Student: The target is an MmcQ/YjbR family DNA-binding protein.

Target sequence: MNAKDFRRIALRMEGAEEGSHMGAVDFRVGGRIFATLAHEKEGYGNLMLTPEQQAAFVAELPEVFLPVHGGWGKNGATHVRLAIVTEDVLEGALRTAWKLRIEKSSKTGKKVSMKKGGLRKARTRQKPMMDCLP

Starting binder: QRLSKEEMLEILVEYVRRYGSKDPEVREVLGDAAANYDDRSIRRKLSGMSEPELLSLAFMLADKYDDNQ

Here is the predicted structure of the unmutated complex.
């Protein structure tokens, strides 16, 4: 796959819109970024995942998926190697990132409905609480 | 159109000054510069980073703190 394929598949997601930040292409749903091409020069697409989702993708296909370096990666941001990823794998990964933003931004979504005790925050861990130590 | 490294630095120094003093991962990147929050020290530290690292920092900050974009 290449950056053009990544863009094409990202825009298949319902409500997905193309944007930019720092001159780099991003993909948004509900105003929130779920994917980017910020590292396309390095051969990567980027996915905004939870740390748990990142770990699952990296464990299943470690040659395709790897954490972004630093704090962004600690929060679940994940590179996908465009040169070797297949369309089916890429679409599944992009849908996972998109779904995460839909669930978080939805006020009446299944995740919101099930947070009766505030317990459904695991997929949207945005604060790296224990990652701030040196 | 991808920004130059210098254009990235101009914007990122502002983002880091505005938000980074409260972010533990930005503090980790800045080290001693975070203690002073000095624009000159912040720029110096950021200028030692690669473009991919600067973009990672920029998107992390946008994701955490940019509720308008």
């Amino acid at each position: 796959m290449n950056a053009k394929d990544f863009r094409r598949i990202a825009l298949r997601m319902e409500g997905a819109e193309e944007g930019s930040h720092m001159g780099a292409v991003d993909f948004r749903v509900g105003g929130r970024i779920f994917a980017t091409l910020a590292h396309e020069k390095e051969g990567y697409g980027n996915l905004m995942l939870t740390p748990e989702q990142q770990a699952a993708f990296v464990a299943e296909l470690p040659e395709v998926f790897l954490p972004v370096h630093g704090g962004w990666g600690k929060n679940g941001a994940t590179h996908v190697r465009l040169a070797i990823v297949t369309e089916d794998v890429l679409e599944g990964a992009l849908r996972t990132a998109w779904k995460l933003r839909i669930e978080k931004s939805s006020k009446t979504g299944k995740k919101v409905s099930m947070k009766k005790g505030g317990l459904r925050k695991a997929r949207t861990r945005q604060k790296p609480m224990m990652d701030c130590l040196p | 159109q991808r920004l130059s490294k210098e254009e990235m630095l101009e914007i990122l120094v502002e983002y880091v000054r505005r938000y980074g003093s409260k972010d533990p991962e930005v503090r980790e990147v800045l080290g001693d510069a975070a203690a002073n929050y000095d624009d000159r020290s912040i720029r110096r530290k950021l200028s030692g980073m690669s473009e991919p690292e600067l973009l990672s920092l920029a998107f992390m900050l946008a994701d955490k703190y940019d509720d308008n974009q």

Tutor: All structures and outcomes here are computed predictions, not measurements.

Student: In the first trial, does L55F/F59I/A62Q bind more tightly than the starting design?

Tutor: No; predicted binding is far weaker, with no reliable placement. The binder's F59 fills a pocket lined by the target's H21, A24, D26, I33, T36, A38 and W72. Isoleucine may fill it poorly, though the other changes could also be responsible. The start remains the working design.

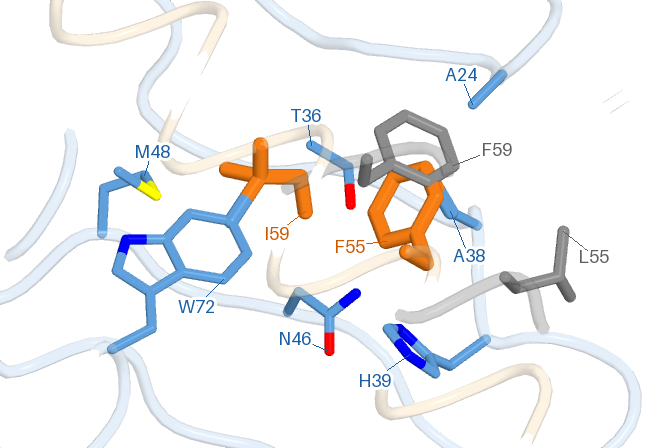
F59I and L55F near the target's A38 and W72, with old side chains gray, new ones orange and target residues blue. Dashes in these pictures mark polar contacts in a single prediction; the text counts only contacts that most of the models share.

Student: Would Q1N/L3M/E25I/L55K be a stronger or weaker candidate?

Tutor: Far weaker, the prediction suggests, and again its position is uncertain. The original L3 touches the target's M22 and G23, E25 its G71, and L55 its A38. Lysine may be unwelcome against that nonpolar alanine.

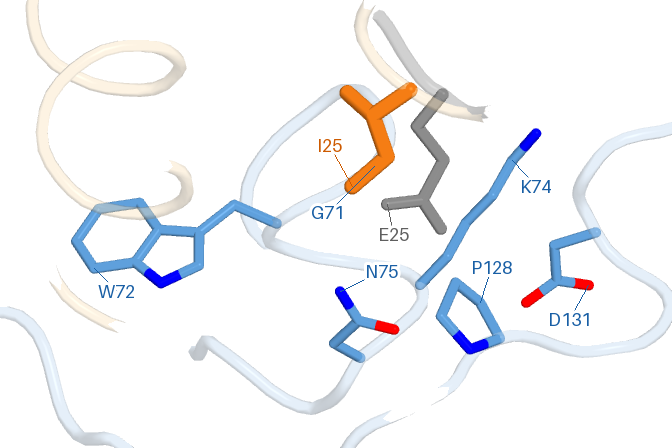
E25I, overlaid on the earlier pose, near the target's G71 and K74.

Student: Should I expect V29D to leave binding intact, or change it?

Tutor: Expect a change for the better; this becomes the working design. Valine makes no lasting contact, whereas aspartate meets the target's G70 and hydrogen-bonds to the G71 backbone. The binder repositions, and that new bond plausibly explains the gain.

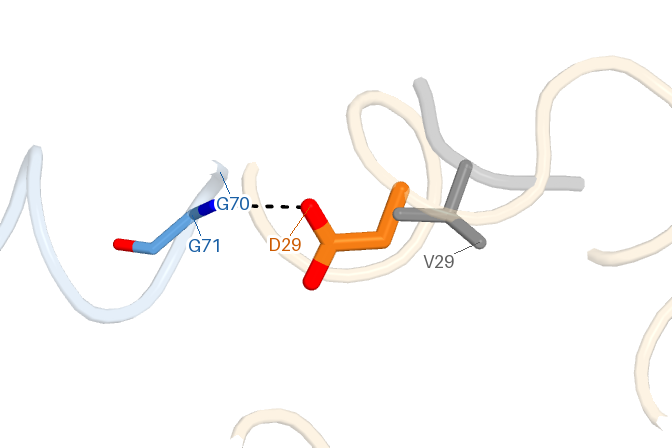
V29D beside the target's G70 and G71, with the old binder overlaid on the new pose.

Student: Does E53D/F59Y/D63M bind more tightly than the working design?

Tutor: Yes, in the prediction, so all three stay. D53 gains a hydrogen bond to the target's H69. Y59 keeps the pocket contacts and adds hydrogen bonds to the target's D26 and the backbone of H21 and A24. Position 63 trades a salt bridge with the target's R101 for broader nonpolar contact with I33, M48 and W72. Any of these could contribute.

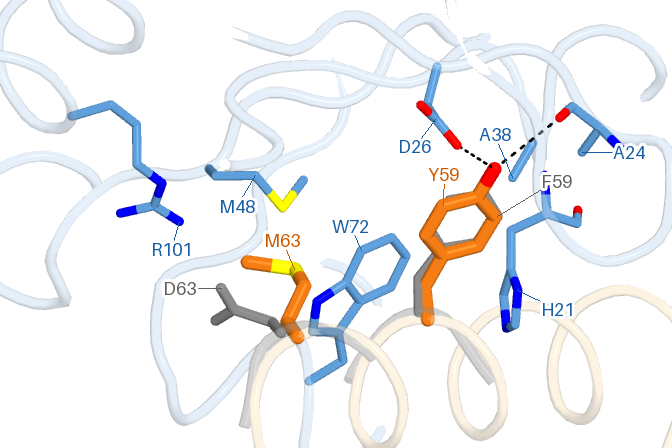
F59Y and D63M among the target's D26, M48, W72 and R101.

Student: Is E25D/D53E/M60E/M63D stronger or weaker?

Tutor: Predicted weaker, so it is dropped. D25 hydrogen-bonds to the target's N75 and D63 regains R101, but 63 loses I33 and W72, and 53 loses H69. E60 also places charge against the target's W72, where methionine probably fits better.

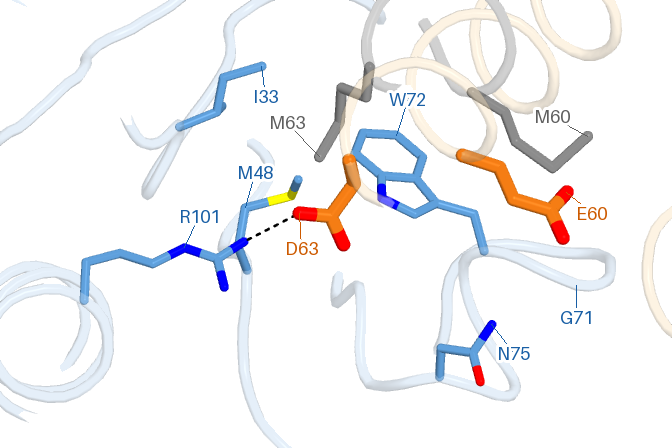
M63D and M60E near the target's W72 and R101.

Student: What should I expect from R2K/D29N/A62L/D67E?

Tutor: A predicted change for the worse. L62 and E67 both reach the target's I33, but N29 loses the bond to G71, and the binder's L3 loses a backbone hydrogen bond to the target's M22. Those losses may outweigh the gains.

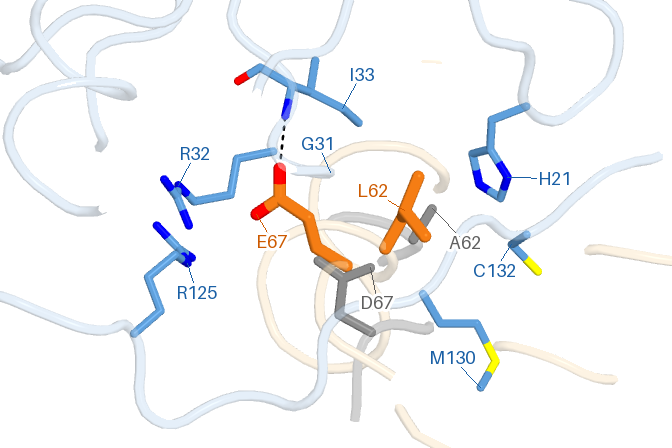
D67E and A62L near the target's H21, R32 and I33.

Student: Does L3N/M8I/P52F/Y59F tighten binding?

Tutor: No; predicted binding is far weaker, without a trustworthy pose. L3 and M8 normally touch the target's M22, while P52 meets its H39 and E42. F59 lacks the hydroxyl, but the starting design docks with phenylalanine there, so the other changes probably matter.

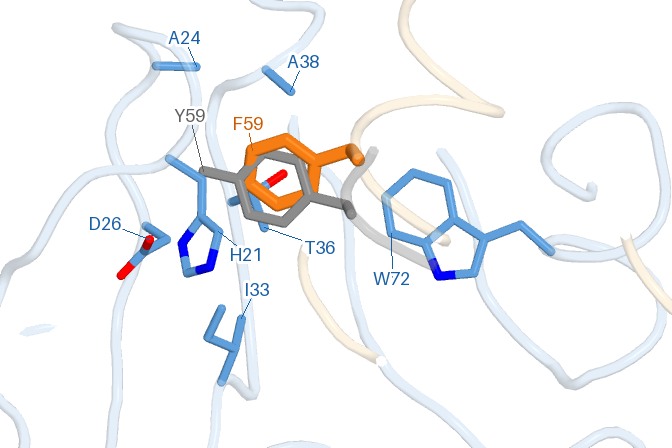
Y59F among the target's H21, A24 and D26.

Student: Would Y15K/A58G/Y59K/M60F be stronger or weaker?

Tutor: Far weaker, as modelled. K59 forms a salt bridge with the target's D26 but abandons much of the pocket, and G58 loses a backbone bond to H21. F60 keeps methionine's partners. Charge pairing may be a poor substitute for filling the pocket.

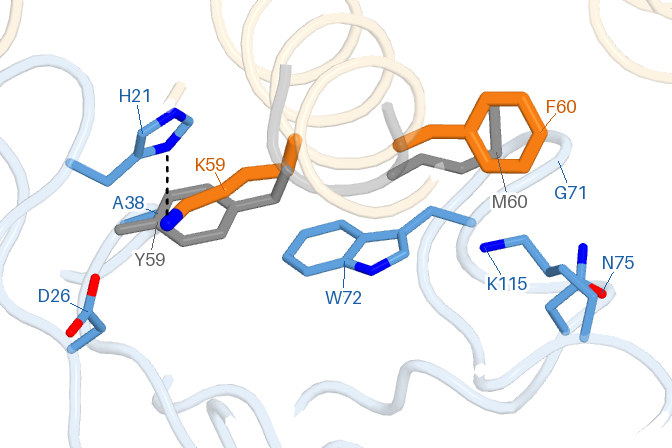
Y59K and M60F near the target's D26 and W72.

Student: Does E28R/A58G/L61I/A62Y leave binding intact?

Tutor: It changes predicted binding for the better and becomes the working design. Alanine 62 touches only the target's H21; tyrosine also reaches I33 and hydrogen-bonds to the target's R28. That may offset the lost bond at 58 and the binder's new R28, which faces like charge at the target's K74 in place of a salt bridge. I61 makes no lasting contact.

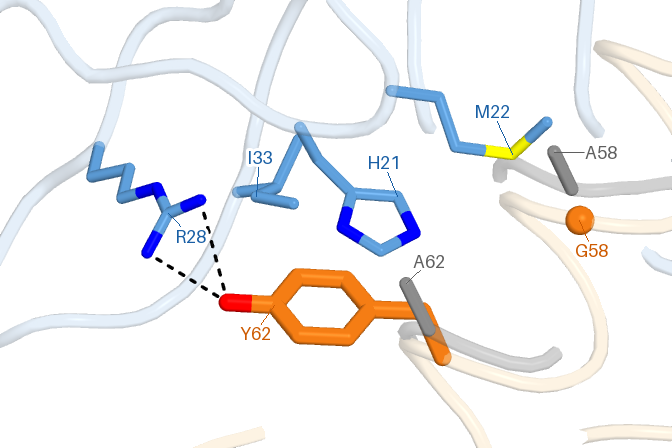
A62Y and A58G near the target's H21, R28 and I33.

Student: Does P52K/L54F/S56N/Q69Y bind more tightly?

Tutor: No; it is predicted to be far weaker, with no dependable placement. The working design's P52 and S56 hydrogen-bond to the target's H39, and Q69 to the backbone of G31 and I33. Larger residues may disrupt these attachments.

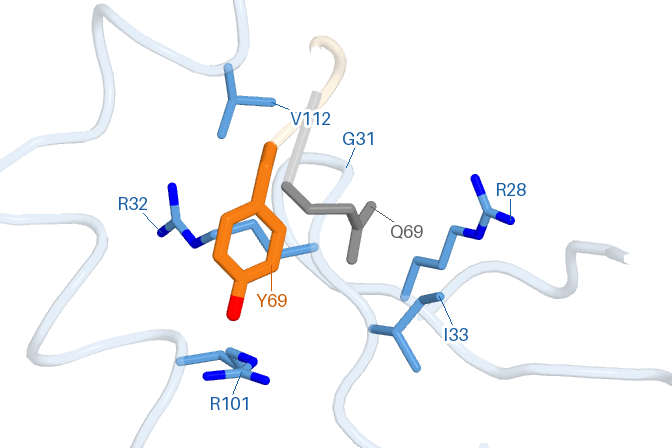
Q69Y, overlaid on the earlier pose, near the target's G31 and I33.

Student: Stronger or weaker with L55M/Y59G/D67Y?

Tutor: Far weaker by prediction, and the pose is unresolved. L55 now rests against the target's M22, and D67 hardly participates. Glycine at 59 removes the pocket-filling side chain, making it the likeliest cause.

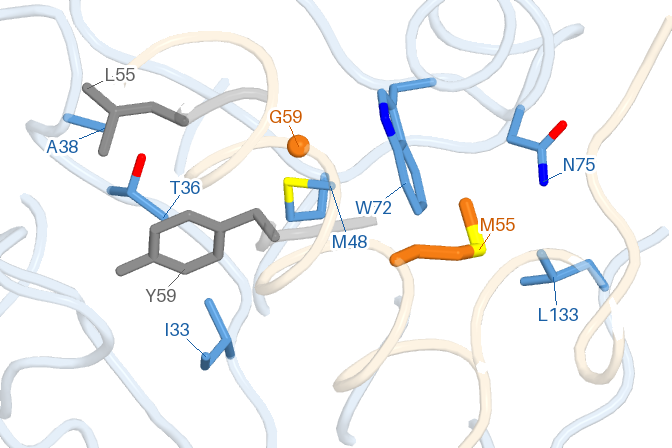
Y59G and L55M near the target's T36, A38 and W72.

Student: Should D29S/D53H/M60Y/M63Y change binding?

Tutor: Yes, much for the worse in the prediction. The hydrogen bonds to the target's G71 and H69 disappear with the aspartates. Y60 keeps its partners, while Y63 bonds to the target's R101 but leaves I33 and W72. As with M63D, reaching R101 does not appear to compensate.

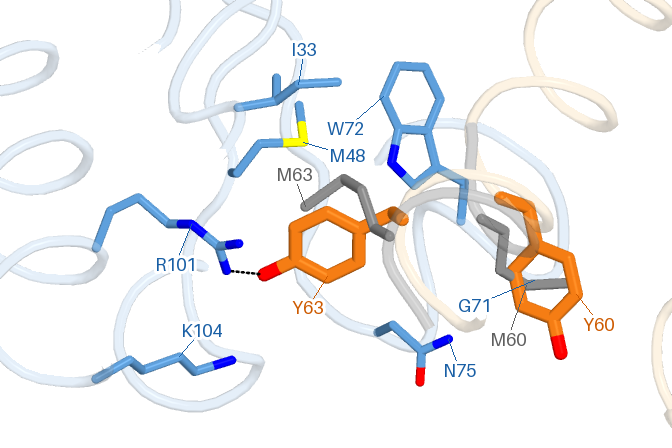
M63Y and M60Y near the target's M48, W72 and R101.

Student: Does L12N/L55I/Y59M bind more tightly?

Tutor: No, predicted binding is essentially unchanged, so the working design stands. N12 only grazes the target's M22, I55 moves to A38 and H39, and M59 keeps only W72. The contacts don't explain this tolerance, but it shows that tyrosine is not indispensable in the predictions.

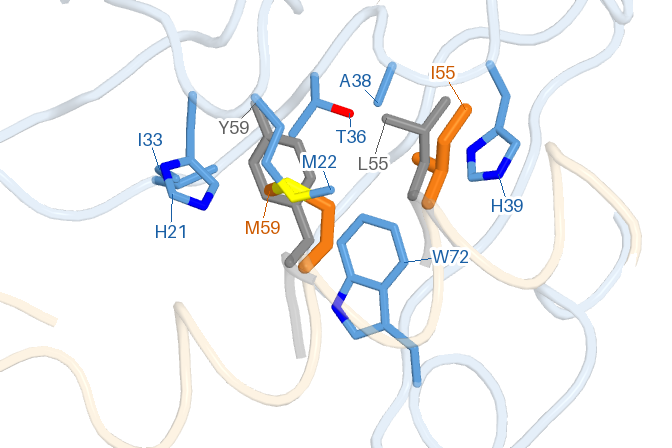
Y59M and L55I near the target's A38, H39 and W72.

Student: Is L55A/M60E/M63K a stronger or weaker candidate?

Tutor: Predicted far weaker, with no convincing pose. It shortens a side chain touching the target's M22 and replaces both methionines beside W72 with charged residues, which plausibly suit that nonpolar surface badly.

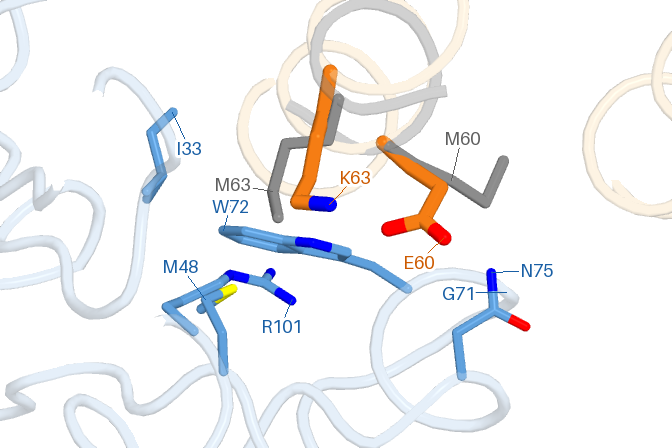
M63K and M60E, overlaid on the earlier pose, near the target's M48 and W72.

Student: Will R2D/L54E/Y59R leave binding intact?

Tutor: No, predicted binding is much worse, and placement is uncertain. R2 normally pairs with the target's E42, which aspartate could repel. E54 adds charge near the target's M22, and arginine, like lysine, may suit the pocket at 59 poorly.

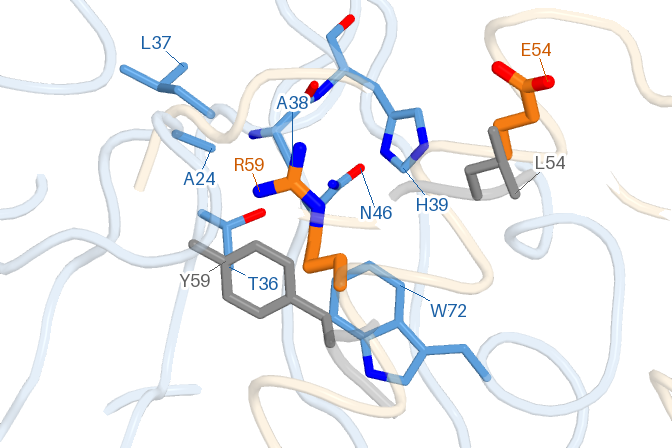
Y59R and L54E, overlaid on the earlier pose, near the target's A24, A38 and W72.

Student: Does Q1N/R2N/M8L/L30M bind more tightly?

Tutor: Yes, as modelled, and it becomes the working design. N2 gives up arginine's bonds to the target's E42 and A38, but also removes positive charge beside K41. The binder settles differently, and its E51 forms a salt bridge with that lysine, a possible source of the gain. L8 retains the target's M22; N1 and M30 contribute little contact.

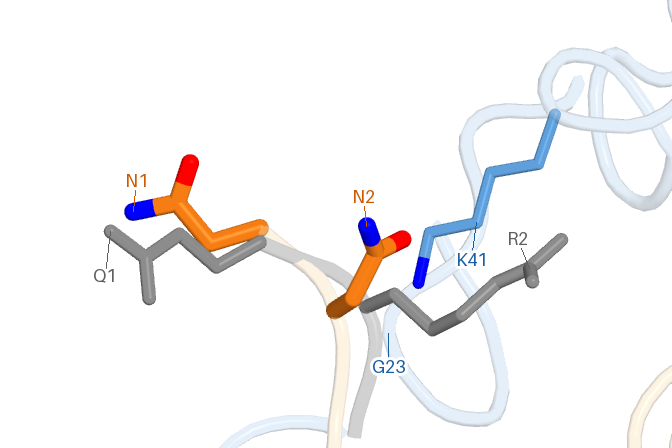
R2N and Q1N near the target's G23 and K41, with the old binder overlaid on the new pose.

Student: Would K22R be stronger or weaker?

Tutor: Neither; it is predicted to be equivalent, so lysine stays. Neither side chain makes lasting contact with the target.

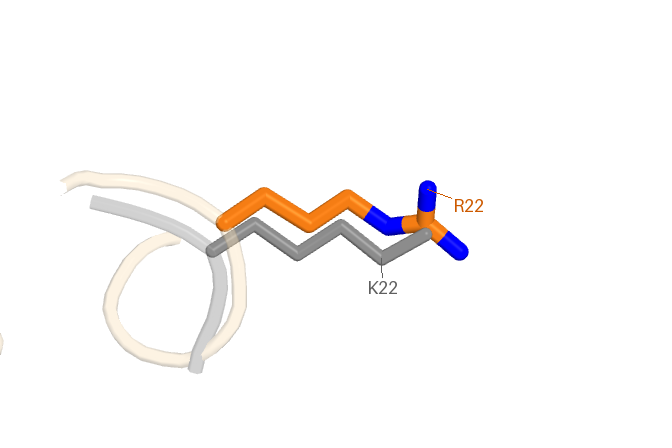
K22R, with no target residue close enough to draw.

Student: Which design is best overall?

Tutor: The one carrying V29D, E53D/F59Y/D63M, E28R/A58G/L61I/A62Y and Q1N/R2N/M8L/L30M. It is predicted to bind far better than the start, with a confidently modelled interface.

Final binder: NNLSKEELLEILVEYVRRYGSKDPEVRRDMGDAAANYDDRSIRRKLSGMSEPDLLSLGYMIYMKYDDNQ

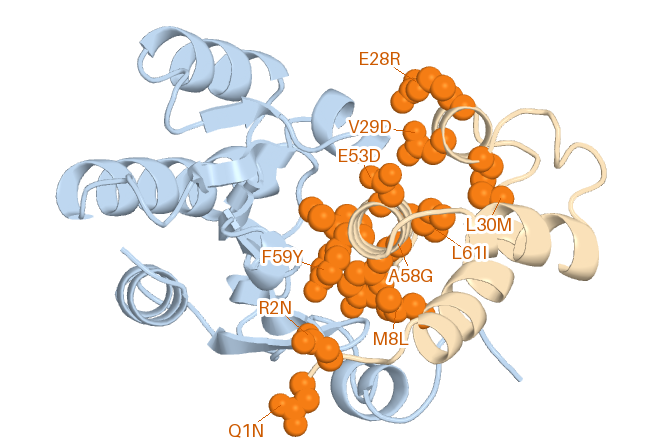
The final complex, with the target pale blue, the binder pale orange and side chains differing from the start as orange spheres.

Student: What does this target want from a binder?

Tutor: The predictions favor an interface centered on the binder's fourth helix. Tyrosine at 59 fills the pocket and bonds to the target's D26, although methionine is tolerated in one combination. Tyrosine at 62 reaches the target's H21, R28 and I33, and methionines at 60 and 63 cover its W72. Nonpolar residues at 3, 8, 11 and 55 surround the target's M22.

Around that core, they favor polar attachments: D29 to the target's G71 backbone, D53 to H69, P52's backbone and S56 to H39, and E51 to K41, with neutral asparagine at 2. Only V29D improves the prediction as a lone change; the other preferences are inferred from grouped changes and contacts.

On that evidence, avoid glycine or positive charge at 59, charge at 60 or 63, bulky replacements at 52, and losing the aspartates at 29 and 53.